The target is a DUF6647 domain-containing protein from Paracoccaceae: MRSSAAALALSLCLAPPALAGSCAGMGDLLTFIEAEGGYSVPSDCPTVDRSDLLASVPALRSQVGAFIPATGHILLAHDLDTDSTLGRSYLLHELVHAAQYRSGAQLHVRCEGELEREAYRLQTSWLRQKGEFREAMLLDWAADALGRCPGDKMAMDY

The starting binder is an antibody Fv: VH: EVQLQQSGPELVKPGASVKVSCKASGYIFTDGLMYWVKQSHGKSLEWIGYIEPEAGVASYNQKFKGKATLTVDKSSSTAFMHLNSLTSEDSAVYYCARFENYDGELTMYWGQGTSVTVSS VL: DIVLTQSPASLAVSLGQRATISCKASQSLLRNIFALLNWYQQKPGQPPKLLIYATSFRQSAIPARFSGSGSGTDFTLNIHPVQEEDAATYYCQQETSYPSTFGGGTKLEIK

Here is the predicted structure of the unmutated complex.
């Protein structure tokens, strides 16, 4: 009647700390964000979920990813291919937002547009390192178009 | 003033090759991508590809891989498109073009076009 | 490749009236929050000229009578009031997916 002890020993195999590689698939991005953006690699891996919420909320329906400050979660569209260079760059964009809010950077900007500008700039820097020059150019435009604060009009607008 | 000056018209035989040039002036040549576009008579425009002039790295529409080769000469601020193994389907006007992003405003500059005619 | 279908293929509009040109994409052109759909004007013997980028952003040199609108797959260029110099062929172009593609064109004539 000692077979129960053998089954108990198999249960203890679940505790290797190496399985805490819950940052699998994003470690290079977190290292990049630290090196280029100055945001420390977090002790807890950011939570990333594939979610129908992006498609079900009209304000989010067009987005491929979002960072949710209230929960600290990153939501990705089901069809975003984070194994492709372009798709992976959008995961990086949301990881920058997670790092901004984790560090309190949002408390030191004039508006959310400055957070978006930084996220796009890090995204385009990463894309250029990967040789995706056209995509980087398009998103540099997005950084300038969306990274404005209210009242950041050019002087000729008055 | 930004200008893209293309080489003159080409009349060539089937199976030949042609090299179209696009000389840039009025801006720093390495500050942005150079695009190439095909427009066949009676048809719309087709994207051929682009080249990043500083690194000399080109990317192609799959339809034009093997047909077109994009290069640059930084010392002369000139982009080149080489078309090989020409057929009558390669007869078109070819444009070079660039986007410029200035503080969230996109502007686009085009060469005047180069007519390539392939006839037997 | 994303197919862009323009309609009508041609139209004739009286001076001062509204010209409406449609571009329909075979799939959504949204890339995150932008629909990367551009509009160009081309006159005979000339290269195309950028009018509108990312659906509704008018290039600053372009008169306010040109406007763009649309959503994921359905896009519109409006010209109002139409002027004589607007006689041209108009093309839509998508930047959302590689390779970039163009619509077949819409010829605008002033009657």

Antibody residues carry HC or LC, for heavy or light chain, and are numbered sequentially along each chain. Residues without a prefix belong to the target. Every structure and binding effect described here is computed rather than measured.

The site centres on a helical stretch from F133 to L146. At one end, HC L33, HC Y50, HC E52 and HC V57 gather around F133 and R134, and LC E95 forms a salt bridge with R134. Further along, W141 is enclosed by HC CDR3, LC F34, LC Y53, LC A54 and LC F57. LC CDR1 also reaches a neighbouring patch that includes S62, Q63, L86 and Y90. Each mutant is made from the best design so far, the incumbent, and judged against it.

If LC R31Q is introduced, the predicted verdict for binding is improvement. The arginine, in CDR1, lies against L86 and Y90 and pairs with E135, but it also sits near the positive charge of R134. Glutamine gives up that packing and holds E135 through a hydrogen bond. Relief of the repulsion plausibly outweighs the lost salt bridge. This mutant becomes the incumbent.

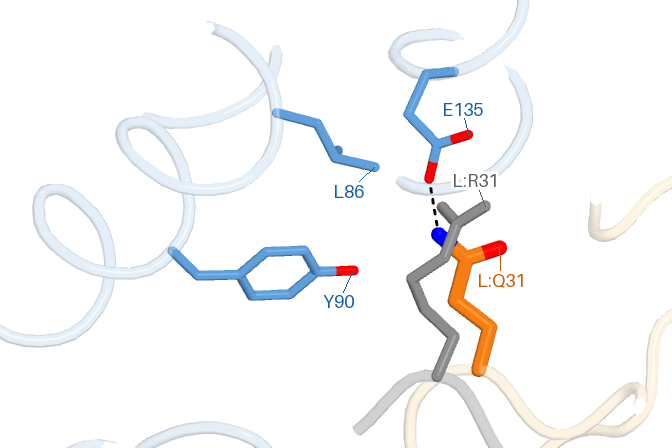
LC R31Q is shown with the old side chain in gray, the new one in orange, and target residues L86, Y90 and E135 in blue. Dashes in these pictures mark polar contacts in a single prediction; only those that persist from model to model count as bonds in the text.

The HC V57S + LC Y53K mutant is set against the incumbent, and its modelled binding is far inferior. The CDR2 valine rests on F133 and the framework tyrosine on W141. With serine and lysine in their places, no reliable pose emerges. Removing nonpolar cover from both aromatic rings is a likely cause, although the share of each change is unknown. Neither is kept.

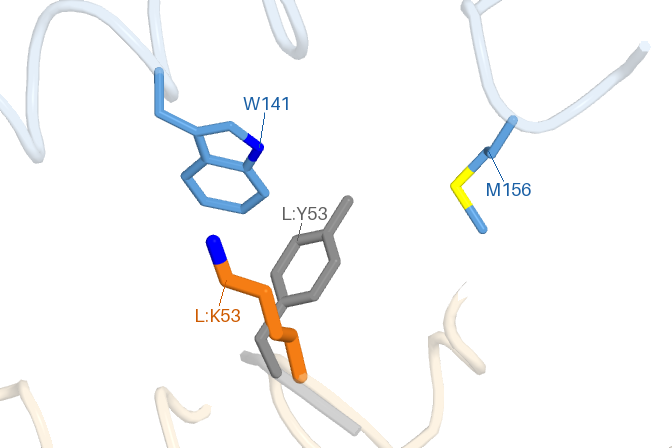
LC Y53K is shown beside target W141 and M156, with the mutant laid onto the earlier design's pose.

The interaction made by HC F99L + LC I33R is predicted to lose strength against the incumbent. In HC CDR3, phenylalanine spans M137 and L138, whereas leucine reaches only M137. The arginine in LC CDR1 preserves the contact with L146, touches Q63 and forms a salt bridge with E116. Thinner packing on the helix, or the cost of stripping water from a new charge, may outweigh these additions. The pair is dropped.

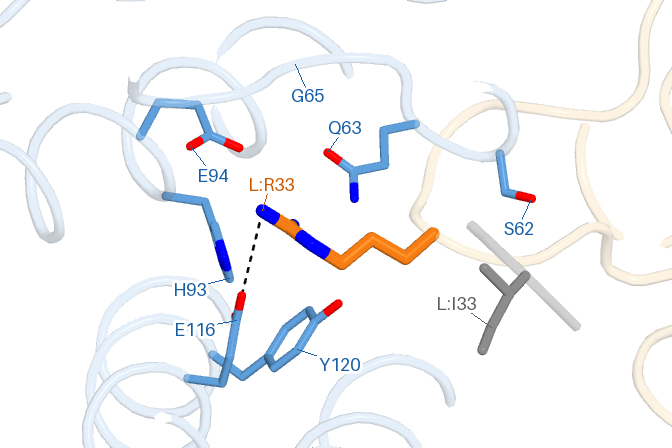
LC I33R is shown among target residues including Q63, H93, E94 and E116.

The thing to know about HC Y50A + HC L106T is that it greatly weakens the computed interaction. In the incumbent, the CDR2 tyrosine lies along R134 and hydrogen-bonds to its backbone, while the CDR3 leucine presses on W141. Both replacements are smaller, and the mutant cannot be placed on the target with confidence. Support is probably lost at both ends of the helical stretch, and the incumbent stands.

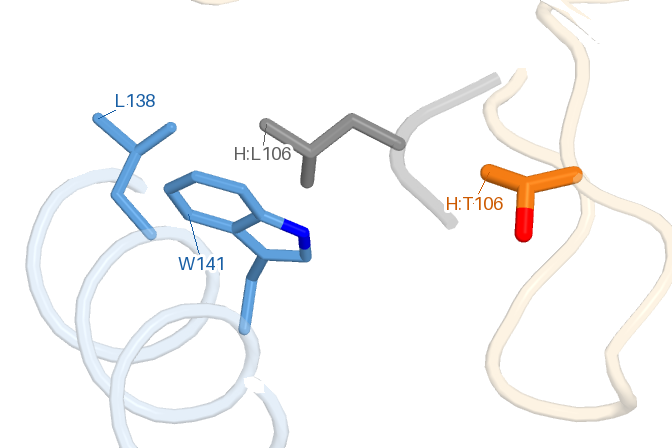
HC L106T is shown near target L138 and W141, with the mutant superimposed on the earlier design's pose.

LC N32K + LC L36F makes the antibody bind better in the prediction. Both original CDR1 residues merely graze the target. The longer lysine rests against Y90 and H93, donates a hydrogen bond to the backbone of G65 and forms a salt bridge with E94. Phenylalanine settles against L138 and W141, which leucine hardly reaches, although LC F34 loses touch with A145. Each change appears to fill an underused position with suitable chemistry, and both pass into the new incumbent.

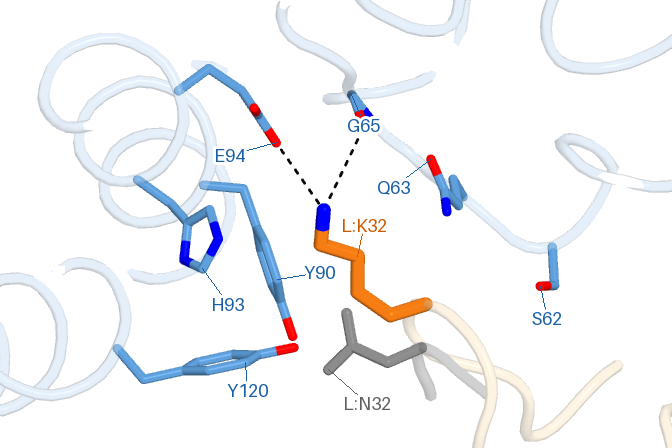
LC N32K is shown with target residues including G65, Y90, H93 and E94.

If LC K32Y + LC F36W is introduced, the expected result is impaired binding. Tyrosine lies against V64, L80, L86, G87 and Y90, without the lysine's bonds to E94 and G65. Tryptophan retains L138 but exchanges W141 for L139. The whole pose shifts, rearranging the HC contacts around R134, M137 and L138. The larger rings seem to be accommodated at the expense of better-matched interactions, and neither is carried forward.

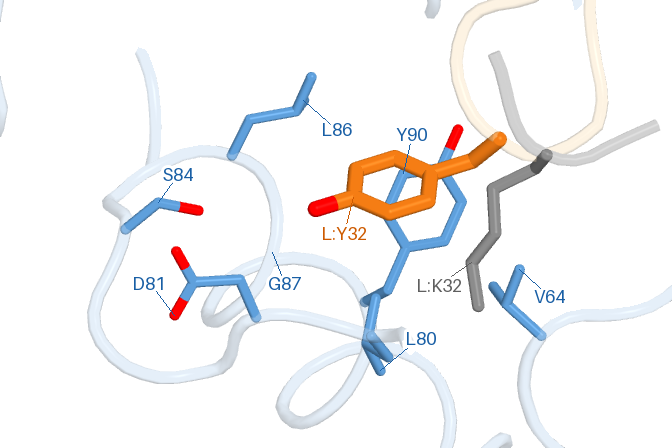
LC K32Y is shown near target V64, L80, L86, G87 and Y90, with the old binder laid onto the new pose.

Set against the incumbent, HC D31E + LC I33L is about equal in predicted binding. Neither aspartate nor glutamate at this HC CDR1 position makes a lasting contact with the target. In LC CDR1, isoleucine sits against L146, while leucine only brushes S62, Q63 and L146. These conservative changes appear tolerated but bring no advantage, so the incumbent is unchanged.

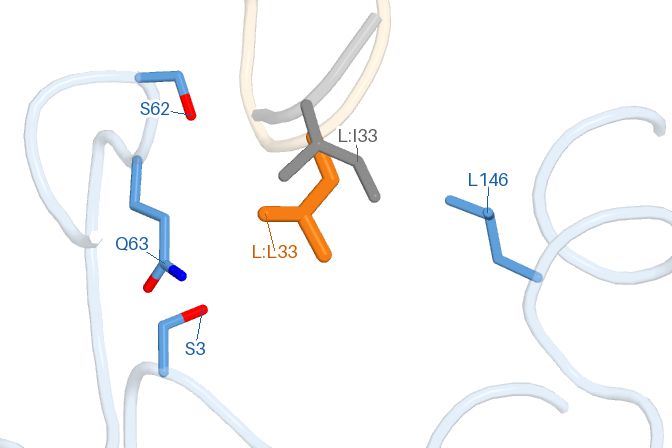
LC I33L is shown with target S3, S62, Q63 and L146.

The modelled interaction of HC E52Q + HC N101H keeps roughly the strength of the incumbent. Glutamine in CDR2 leans on F133 as glutamate does. In CDR3, histidine preserves the asparagine's contact with W141 and its hydrogen bond to D144, and also meets M137 and D140. The broader contact yields no net gain in this pairing, for reasons the structure leaves unclear. The mutant is set aside.

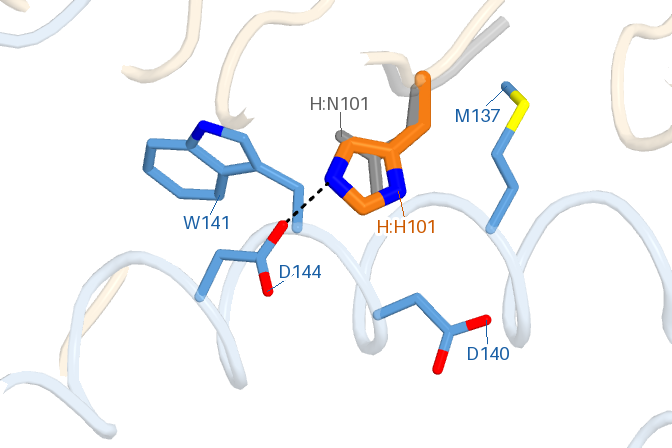
HC N101H is shown with target M137, D140, W141 and D144.

The point about HC G32T is that it weakens the predicted interaction. Neither residue at this CDR1 position steadily touches the target. Elsewhere, HC L33 loses M137 and LC Y98 gains R134. The contacts offer no direct explanation, though a branched side chain in place of glycine may disturb the loop that positions HC L33. The glycine stays.

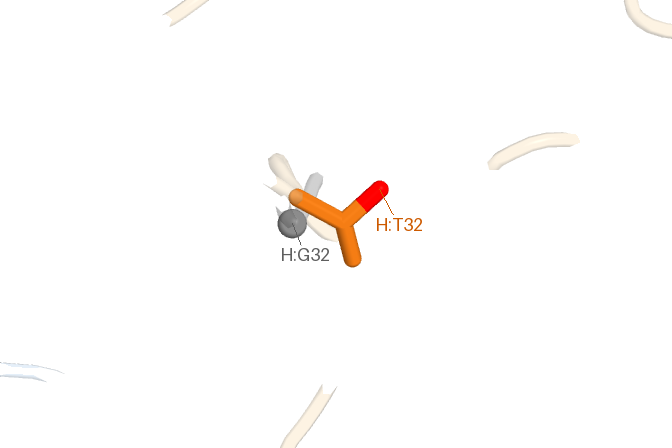
HC G32T is shown with no target residue close enough to be drawn.

With HC G104K, the antibody is expected to bind much as before. This CDR3 glycine hydrogen-bonds through the backbone to W141 and D144. Lysine preserves the bond to W141 but simply lies against D144, which also loses its hydrogen bond from HC N101. No salt bridge appears despite the opposite charges, and the new packing may just offset the lost bonds. The change is not adopted.

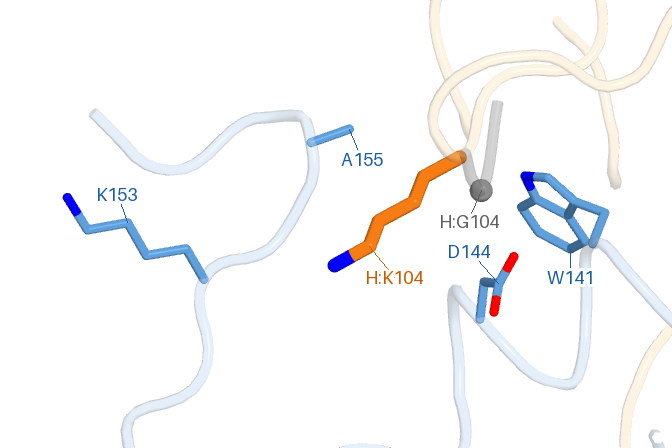
HC G104K is shown with target W141, D144, K153 and A155.

If HC N101Y + LC F36L is introduced, the computed verdict is severe impairment of binding. Tyrosine covers M137, D140, W141 and D144 and still hydrogen-bonds to D144, but HC G104 loses its backbone bond to W141. The return to leucine in LC CDR1 leaves L138 and W141 scarcely touched from that position. Both changes may therefore loosen the enclosure of W141, and the incumbent remains.

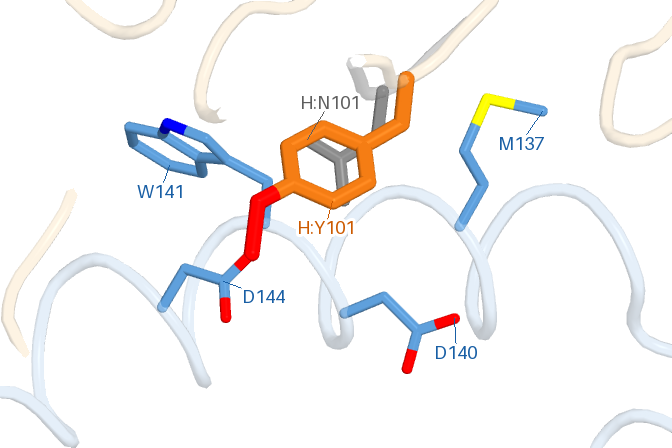
HC N101Y is shown with target M137, D140, W141 and D144.

When HC Y50R + HC N101S is compared with the incumbent, its predicted binding is far inferior. No dependable pose is found, so any explanation rests on the old contacts. Arginine would put a positive charge where tyrosine lies against R134, and serine may be too short to engage W141 and D144 as asparagine does. Both changes are discarded.

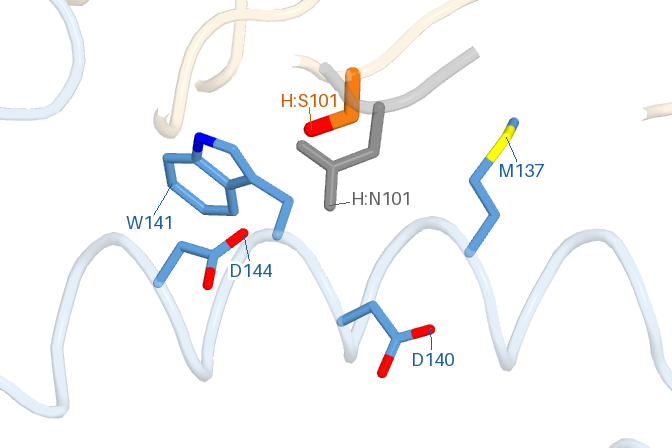
HC N101S is shown beside target M137, D140, W141 and D144, with the mutant placed on the earlier design's pose.

The interaction made by HC N101H + LC Y98S is predicted to gain strength over the incumbent. Histidine again adds M137 and D140 while retaining W141 and D144. In LC CDR3, serine only skims R134 and E135, as tyrosine does, and HC Y50 gains a hydrogen bond to the backbone of R134. Because the same histidine gives no gain alongside HC E52Q, it cannot take sole credit. The serine may help indirectly, or HC E52Q may mask a benefit in the earlier pairing. This mutant becomes the incumbent.

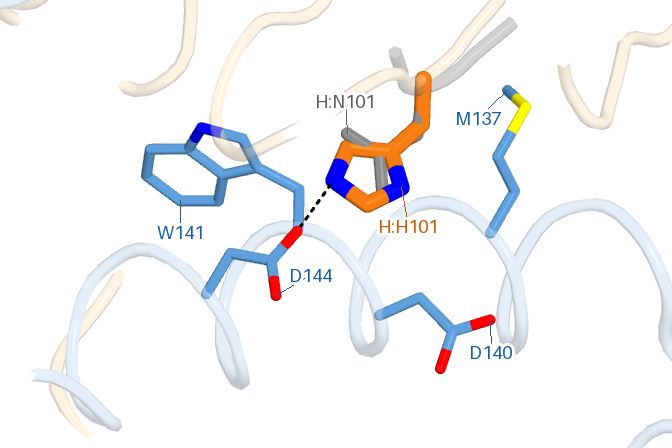
HC N101H is shown against target M137, D140, W141 and D144.

The thing to know about HC D31E alone is that it leaves the modelled interaction essentially as it is. The side chain has no stable target contact before or after, so an extra methylene presumably has nothing to act on. The incumbent is retained.

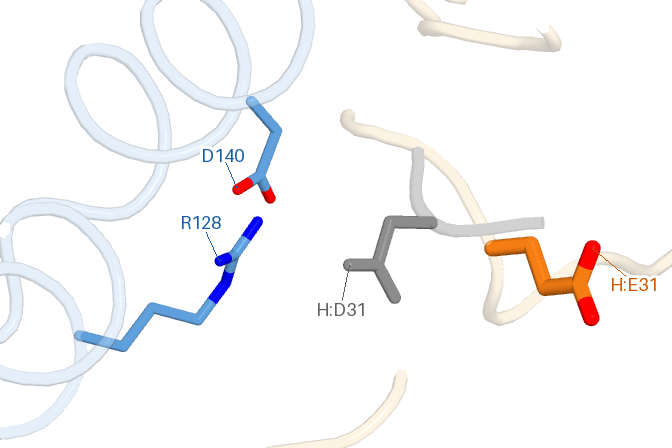
HC D31E is shown with target R128 and D140.

The best design overall carries HC N101H + LC R31Q + LC N32K + LC L36F + LC Y98S. It has a confidently modelled interface and is predicted to bind far better than the starting antibody.

Its sequence is: VH: EVQLQQSGPELVKPGASVKVSCKASGYIFTDGLMYWVKQSHGKSLEWIGYIEPEAGVASYNQKFKGKATLTVDKSSSTAFMHLNSLTSEDSAVYYCARFEHYDGELTMYWGQGTSVTVSS VL: DIVLTQSPASLAVSLGQRATISCKASQSLLQKIFAFLNWYQQKPGQPPKLLIYATSFRQSAIPARFSGSGSGTDFTLNIHPVQEEDAATYYCQQETSSPSTFGGGTKLEIK

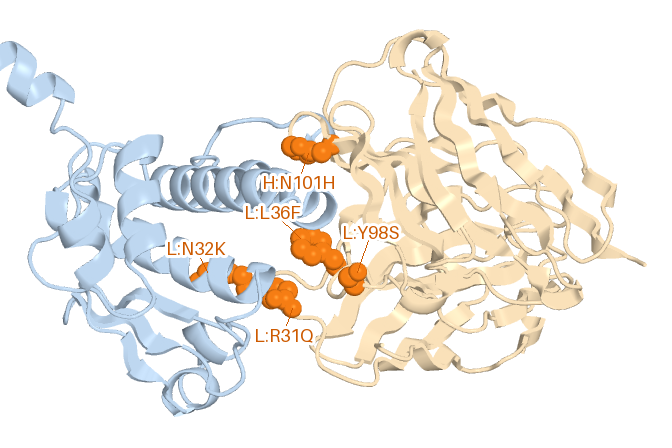
The whole final complex is shown with the target in pale blue, the binder in pale orange, and the side chains that differ from the start as orange spheres.

For this target, the predictions favor aromatic and aliphatic cover along the helical stretch. LC F34, LC F36, LC Y53, LC F57 and HC L106 surround W141, HC F99 spans M137 and L138, and HC L33, HC Y50 and HC V57 cover the end formed by F133 and R134. Around this core they favor polar groups with specific partners: LC K32 reaching E94 and the G65 backbone, LC E95 paired with R134, and HC H101 bonded to D144, the histidine being preferred in combination with LC S98. Neutral glutamine suits LC position 31 better than arginine, and glycine suits HC position 32 better than threonine.

The predictions disfavor smaller or more polar residues in the nonpolar cover, positive charge near R134, and larger rings at LC positions 32 and 36 together, though much of this evidence comes from paired changes. An added contact or salt bridge is not sufficient in itself. The favored binder engages the polar patch around E94 while keeping its packing on F133, R134, L138 and W141 intact.